Side-chain requirements of a nanobody interface with RimP

A phenylalanine on a β-strand of RimP, a ribosome maturation factor from Culicoidibacter larvae, lies against several residues of the nanobody studied here. Residues are numbered sequentially along each chain, without an antibody numbering scheme.

Target sequence: MFVHEFIDSKHSEIEAIVKQQGAKLYEVSYVREAGNNILRVVVDTEKGIDLDTCVNISDALSVLLDEENTTDDEYFLDVCSPGAEKPLLDIDDVKAAIGNYIAFEFLVPTNGLDEIQGDLEAVNDDVLQVKYNQKGRFKTINVPYNEIKSIRLAVKF

Starting nanobody: QVQLVESGGGLVQPGGSLRLSCAASGFIFSNYAIGWYRQAPGKQRELVARFSIGRGLMYADSVKGRFTISGDNAKNTVYLQMNSLKPEDTAVYYCNAAPDGYYADPSEYDYWGQGTQVTVSS

Modelled complex:
């Protein structure tokens, strides 16, 4: 099968492999960068990823890729961290991000806003307290997690 | 300045194993992305494996599951364990170090070793 078909059909197996190695799966993608085809598996742990974890995940993914007879043009298997704009995939990720600058999108636009970027100050009963700057004024919003479409770490400029 | 010296190449039968070493002087692993590249006769140099602390580990699909990169910070040495070797793995293998290198074009790397020959034949 082609790499993009492997990603679609084997997502659950990929996630299980990552979890077995003590990491969380953030993204699986097949992209073209700097003239290279890259199968990218974005993972992280509480302490950050290390070489041994990457090797173990890569070895297990290689077995799965071989079992499915995955074929394509030449590509790279890349097991890497999310970087500075890490997606926060569940409430535990959000709780771990307290004290950080974040960006989130509303599930339904609220008060004319699609997105807020600000400092995540607290999470109480799955309600996020976010301090943000609106046209030079700091404001605080309390937003239930279930009203958030997506949330990630962000870079404050 | 960074200097890289590869060793461990040689002649091996198909299915065999070799372990390449890249001894480095003048750098700290946390400041560099370390990669192994290879060049077969008449072919372009290609990335085999690369690791950067905090960024990740990349393998070419042709070597995934057979080659393993590792490091020993105390010895400033990076290794490439090469298992289940095939005739198509025959090449000169180069160690490379680049500051802040991440998925970069190989032509942008700052430091290269002189290479070590790996020959896989019966």
């Amino acid at each position: 099968m082609f790499v993009h078909e492997f990603i679609d059909s084997k997502h659950s197996e990929i996630e299980a492999i990552v979890k077995q190695q003590g990491a969380k799966l953030y993204e699986v993608s097949y992209v073209r960068e700097a003239g290279n085809n890259i199968l990218r598996v974005v993972v992280d742990t509480e302490k950050g990823i290390d070489l041994d974890t990457c090797v173990n995940i890569s070895d297990a993914l290689s077995v799965l890729l071989d079992e499915e007879n995955t074929t394509d043009d030449e590509y790279f298997l890349d097991v890497c961290s999310p970087g500075a704009e890490k997606p926060l995939l569940d409430i535990d990720d959000v709780k771990a991000a307290i004290g950080n600058y974040i960006a989130f999108e509303f599930l339904v636009p609220t008060n004319g806003l699609d997105e807020i970027q600000g400092d995540l100050e607290a999470v109480n009963d799955d309600v996020l307290q976010v301090k943000y700057n609106q046209k030079g004024r700091f404001k605080t919003i309390n937003v239930p997690y279930n009203e958030i479409k997506s949330i990630r770490l962000a870079v404050k400029f | 300045q960074v200097q890289l010296v590869e060793s461990g190449g040689g002649l091996v039968q198909p299915g065999g194993s070799l372990r390449l070493s890249c001894a480095a002087s003048g750098f700290i692993f946390s400041n560099y992305a370390i990669g192994w590249y290879r060049q077969a006769p008449g072919k372009q140099r290609e990335l085999v494996a690369r690791f950067s602390i905090g960024r990740g580990l990349m393998y070419a699909d042709s070597v995934k599951g057979r080659f393993t990169i590792s490091g020993d910070n105390a010895k400033n040495t990076v290794y490439l364990q090469m298992n289940s070797l095939k005739p198509e793995d025959t090449a000169v293998y180069y160690c490379n170090a680049a500051p802040d290198g991440y998925y970069a074009d190989p032509s942008e790397y700052d430091y290269w070793g002189q290479g070590t020959q790996v020959t896989v034949s019966s």

All structures and effects on binding described here are computed, and none comes from an experiment.

That phenylalanine, the target's F76, initially meets binder residues L47, M58 and A60. The binder's CDR2 and adjoining framework run alongside it, forming backbone hydrogen bonds with target residues Y75, L77, V79 and S81. Next to this strand, binder side chains reach a helical surface extending from the target's L51 to D66. Each mutant is made from the best design so far, called the parent, and compared with it. Swaps always refer to the binder.

1. Y103F removes the hydroxyl from a CDR3 tyrosine that has no steady contact with the target. The swap likely makes the nanobody a tighter binder, according to the prediction, and the mutant becomes the parent. F103 only grazes the target's E33. A less polar ring may settle more easily against the surface, but so faint a contact does not explain the gain.

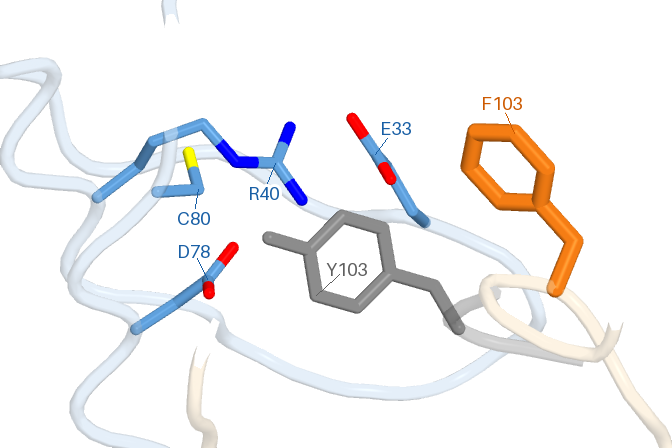
Y103F near target residues E33, R40, D78 and C80, with the old side chain in gray, the new one in orange and the target's residues in blue. In every panel, a dashed line is a polar contact in that particular model; only those that persist from model to model count as bonds in the text.

2. L57H replaces a CDR2 leucine that rests on the target's helical L51, C54 and V55 while pairing its backbone with the target's V79. Introducing it sharply decreases the predicted affinity, and the parent stays. The mutant has no reliable bound arrangement from which to read contacts. A polar, flat imidazole is probably a poor fit for this hydrophobic patch.

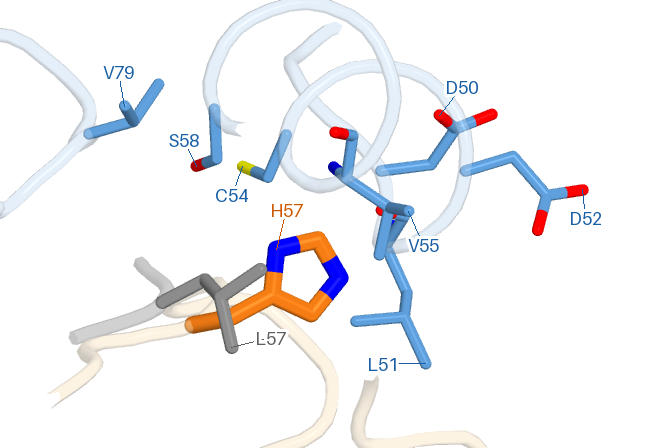
L57H, overlaid on the parent's pose, with target residues L51, C54, V55 and V79.

3. L57M places methionine on the same helical patch, while F103Y restores the tyrosine in place of the ring that brushes the target's E33. The computed verdict is a large loss, and the pair is dropped. The complex can no longer be modelled with confidence. Since the starting design docks with Y103, suspicion falls mainly on M57, suggesting that the patch needs leucine's branched shape as well as its hydrophobicity.

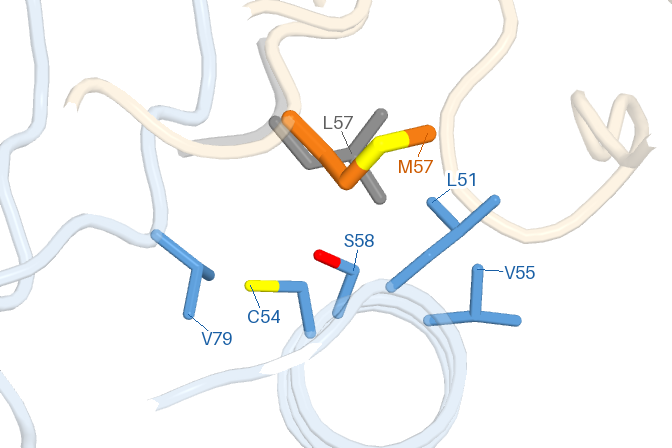
L57M, overlaid on the parent's pose, with target residues L51, C54, V55 and V79.

4. R55M and L57K alter two CDR2 residues, the arginine whose backbone bonds to the target's S81 and the leucine on the target's helix. Together they push predicted binding steeply downward, and neither is kept. No dependable pose emerges. Burying a charged lysine among nonpolar side chains would be costly, although the effects of the two swaps cannot be separated.

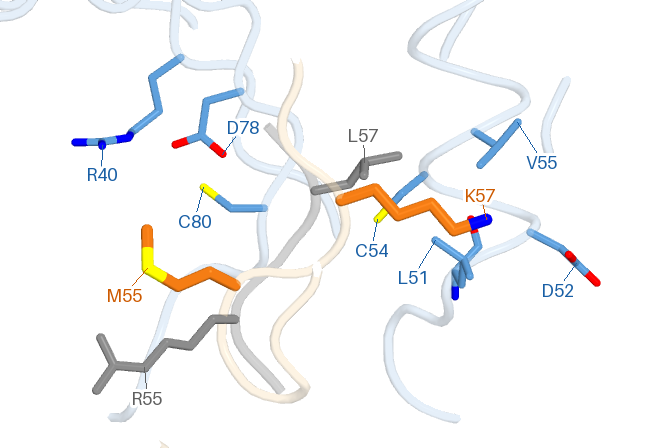
L57K and R55M, overlaid on the parent's pose, with target residues R40, L51, C54, V55 and D78.

5. G56H adds a ring at a CDR2 glycine that lightly touches the target's V79 and C80. Against the target, the mutant is predicted to perform far worse than the parent and is set aside. Its placement is uncertain. The glycine sits between two binder residues whose backbones bond to the target, so a side chain here may crowd the strand or distort the loop.

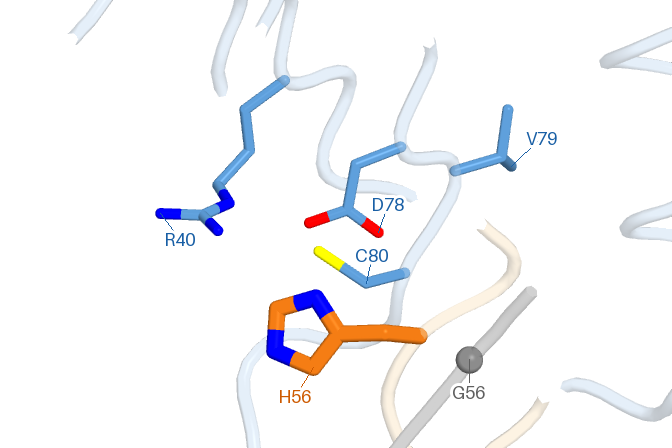
G56H with target residues R40, D78, V79 and C80.

6. Y102F takes the hydroxyl from another CDR3 tyrosine, which skims the target's R40, D78 and C80. The model suggests that this makes a tighter binder, and the mutant becomes the parent. F102 retains only a light contact with the target's D78. The hydroxyl may have been shielded from water without a good partner, but the contacts themselves offer no clear explanation.

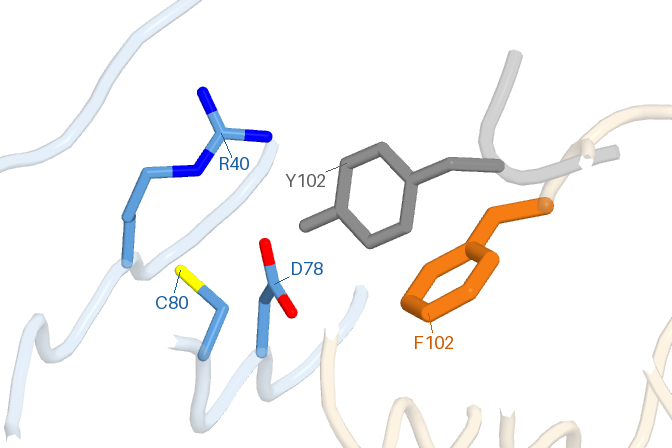
Y102F with target residues R40, D78 and C80.

7. G56R puts a long, positive side chain on the glycine, which in this parent lies just within reach of the target's I49, C54, V79 and C80. Its introduction greatly lowers the expected affinity, so the glycine stays. Again the model finds no convincing pose. Arginine is more flexible than histidine, yet it seems no better able to fit these close, largely nonpolar surroundings.

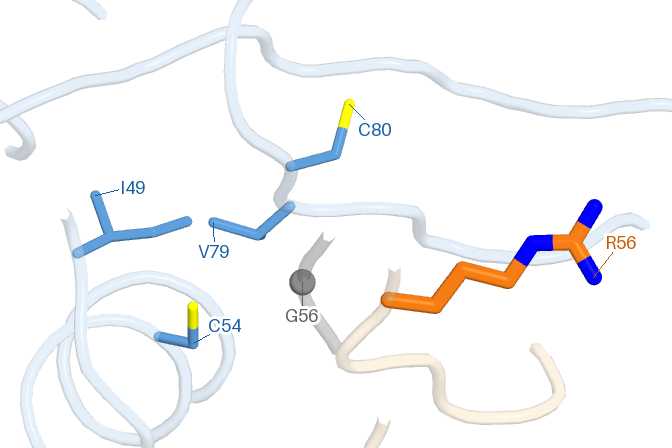
G56R, overlaid on the parent's pose, with target residues I49, C54, V79 and C80.

8. M58W enlarges a CDR2 methionine that lies across F76 and D78 on the target's strand. The prediction registers a heavy loss, and the parent is retained. The mutant cannot be placed reliably on the target. A rigid indole may be too bulky to lie where methionine does while the neighbouring backbones remain paired.

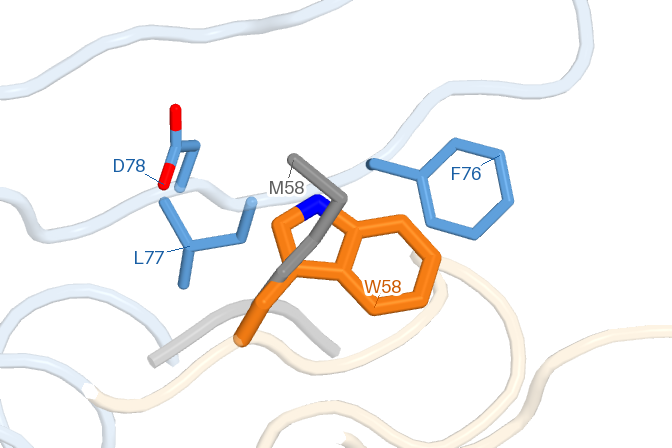
M58W, overlaid on the parent's pose, with target residues F76, L77 and D78.

9. Y59I replaces a CDR2 tyrosine that leans on the target's helical S58 and forms a backbone hydrogen bond with the target's L77. In essence, the swap moves predicted binding upward, and it is carried forward. I59 keeps the bond and now packs against that leucine. Two contacts disappear, those of binder L57 with target L51 and binder K64 with target L77. A compact, β-branched residue favors strand geometry and may fit better between the target's strand and helix.

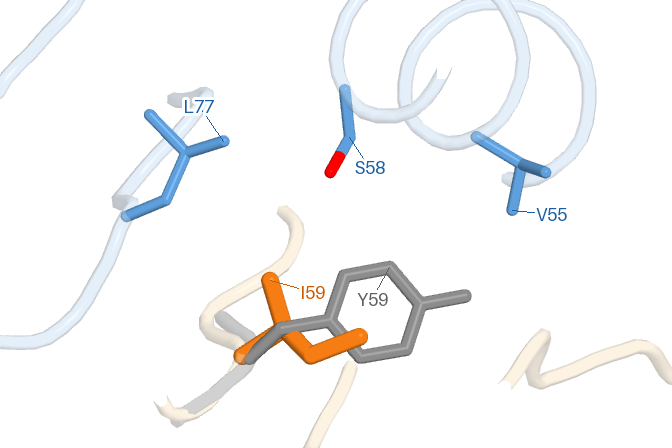
Y59I with target residues V55, S58 and L77.

10. D105I exchanges a CDR3 aspartate, which has no consistent target contact, for a hydrophobic residue. The mutant performs on par with the parent in the prediction and is not adopted. I105 likewise finds no steady partner, which probably explains why such a large chemical change matters so little.

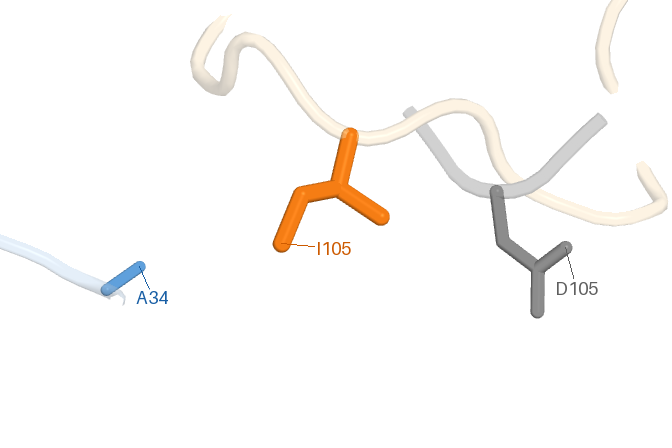
D105I, with the parent overlaid on the mutant's pose, near target residue A34.

11. M58N substitutes a short amide for the methionine, which now touches the target's I38 as well as F76 and D78. This is expected to make a much looser binder than the parent, and it is discarded. No trustworthy complex results. Asparagine may give up the nonpolar packing without placing its amide where it can form a compensating bond.

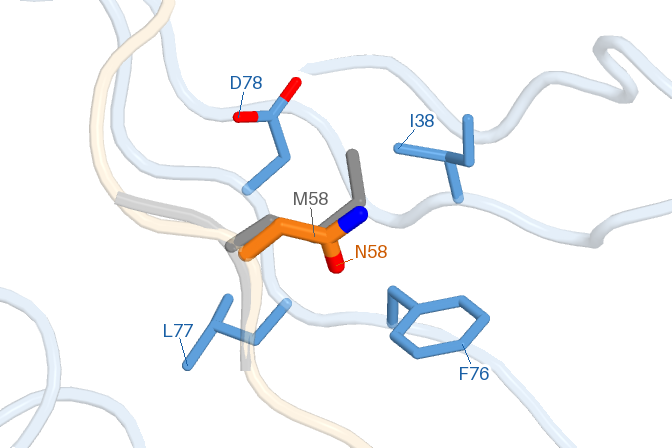
M58N, overlaid on the parent's pose, with target residues I38, F76, L77 and D78.

12. M58S puts a still smaller polar residue in place of the methionine covering the target's I38, F76 and D78. Introducing it leaves the predicted affinity about unchanged, and the parent stays. S58 of the binder hydrogen-bonds to the target's D78, while binder G54 loses its backbone bond to the target's S81. The new bond may offset the lost interactions, so this position seems to depend on precise fit more than on hydrophobicity alone.

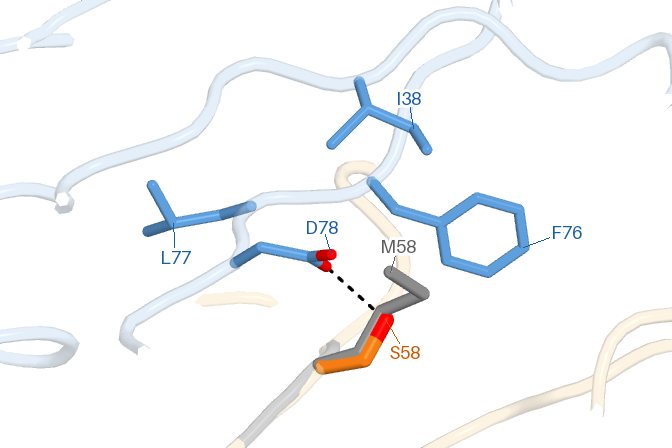
M58S with target residues I38, F76, L77 and D78.

13. I53M and I59V change two CDR2 isoleucines. The first has no steady target contact, and the second both packs against and pairs with the target's L77. The computed verdict is a gain, and the double mutant becomes the parent. M53 just reaches the target's loop residue I49, while V59 keeps the backbone bond but gives up the packing. Either methionine's reach or valine's smaller size could help, and neither swap is tested alone.

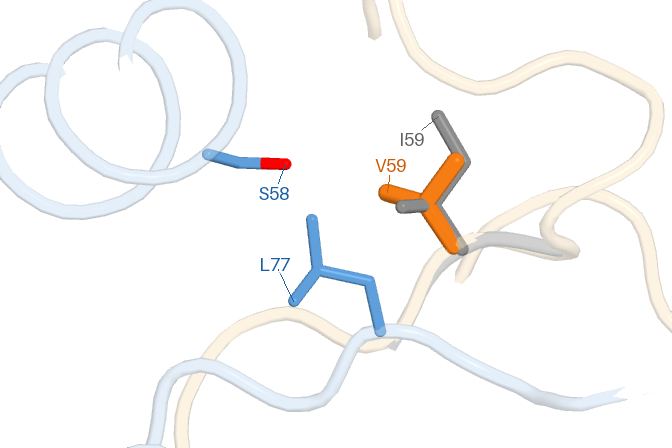
I59V with target residues S58 and L77.

14. F51L removes the aromatic ring from a CDR2 residue that presses on the target's D50 and L51, where a loop enters the helix. The swap drives modelled binding far downward and is rejected. The new leucine still meets the target's L51, but the contact with D50 goes, the binder shifts, and its framework residue T68 leaves the target's V55. The broad ring probably helps hold the nanobody's orientation against the helix.

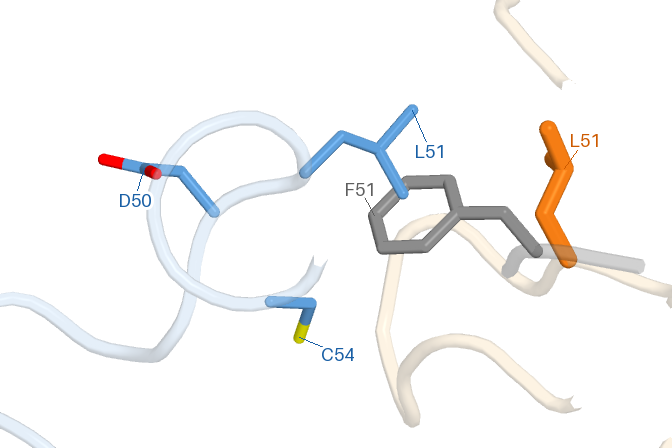
F51L with target residues D50, L51 and C54.

15. G56D brings a short, negative side chain to the glycine that lies close to the target's I49, C54, V79 and C80. This mutant is predicted to fare much worse than the parent, which is kept. D56 makes no steady contact, the pose changes, and binder M58 parts from the target's I38. Since histidine, arginine and aspartate all do poorly, limited space or a need for glycine's backbone flexibility is a likelier cause than any particular charge.

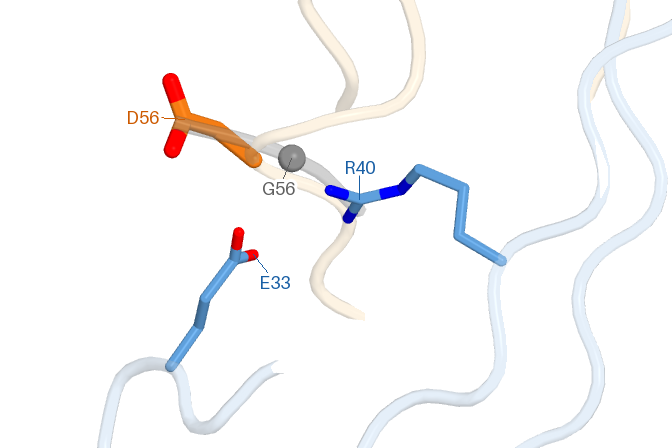
G56D, with the parent overlaid on the mutant's pose, near target residues E33 and R40.

16. V59R changes the valine paired with the target's L77, and F102H changes the CDR3 ring that grazes the target's D78. The pair is predicted to make a far looser binder and is not retained. R59 preserves the backbone bond and adds a hydrogen bond to the target's S58 and a salt bridge to its D59. Binder F51 also gains contact with the target's C54, while H102 has no steady partner. The added contacts do not account for the loss, which could reflect arginine's bulk, histidine's polarity or both.

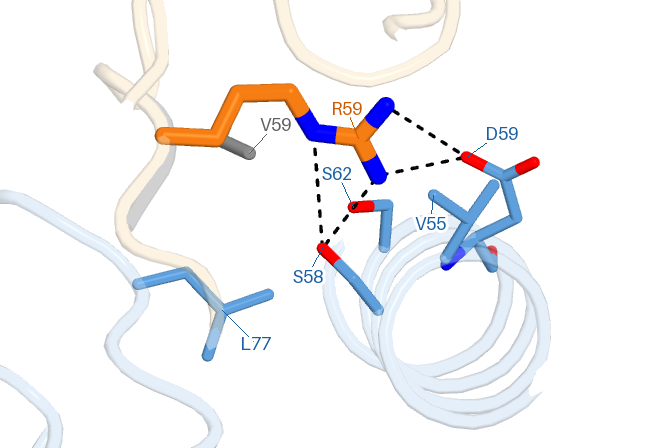
V59R with target residues V55, S58, D59, S62 and L77.

17. V59W introduces the largest side chain at the valine whose backbone bonds to the target's L77. The swap markedly decreases the computed affinity, so valine remains. W59 maintains that bond but adds no packing, and binder T68 loses contact with the target's V55. The indole may push the framework away from the helix, consistent with the earlier benefit of replacing tyrosine with isoleucine.

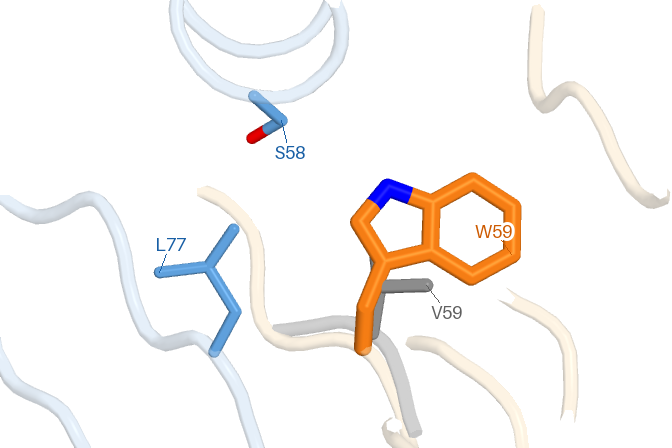
V59W with target residues S58 and L77.

The best design is mutant 13, which differs from the start by I53M, Y59V, Y102F and Y103F. It is predicted to bind far better than the starting nanobody, with a confidently modelled interface in which binder F103 now rests on the target's A34, N36 and F76.

Final nanobody: QVQLVESGGGLVQPGGSLRLSCAASGFIFSNYAIGWYRQAPGKQRELVARFSMGRGLMVADSVKGRFTISGDNAKNTVYLQMNSLKPEDTAVYYCNAAPDGFFADPSEYDYWGQGTQVTVSS

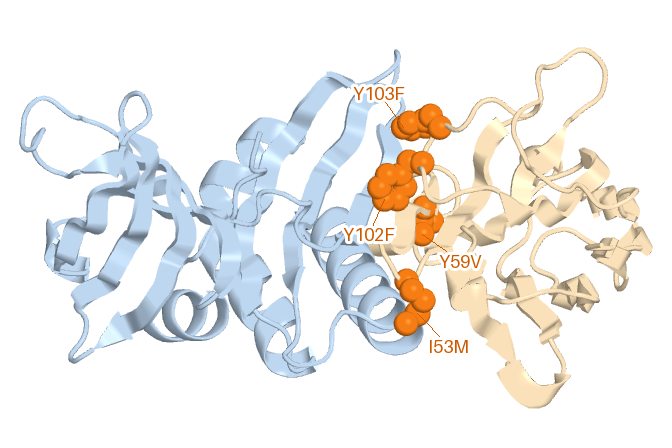
The final complex, with the target in pale blue, the binder in pale orange and the side chains that differ from the start as orange spheres.

The predictions favor a binder that pairs its backbone with the target's strand and covers the nonpolar surfaces beside it. Binder residues D61, V59, L57 and R55 bond to the backbones of target residues Y75, L77, V79 and S81, respectively. Binder L47, M58, A60 and F103 surround the target's F76. On the target's helix, binder T68 meets V55, and binder K64 forms a salt bridge with D66, although neither is varied here.

Within CDR2, the predictions favor an aromatic ring at 51, glycine at 56, leucine at 57 and a compact, β-branched residue at 59. Position 58 accepts methionine for packing or serine for a hydrogen bond to the target's D78, and methionine at 53 is supported only alongside V59. In CDR3, phenylalanine is preferred to tyrosine at 102 and 103, while isoleucine at 105 makes little difference. The changes to avoid are adding a side chain at 56, replacing the leucine at 57, shrinking F51 to leucine, placing tryptophan at 58 or 59, and using asparagine at 58. Extra polar contacts with the target's helix do not by themselves ensure better predicted binding.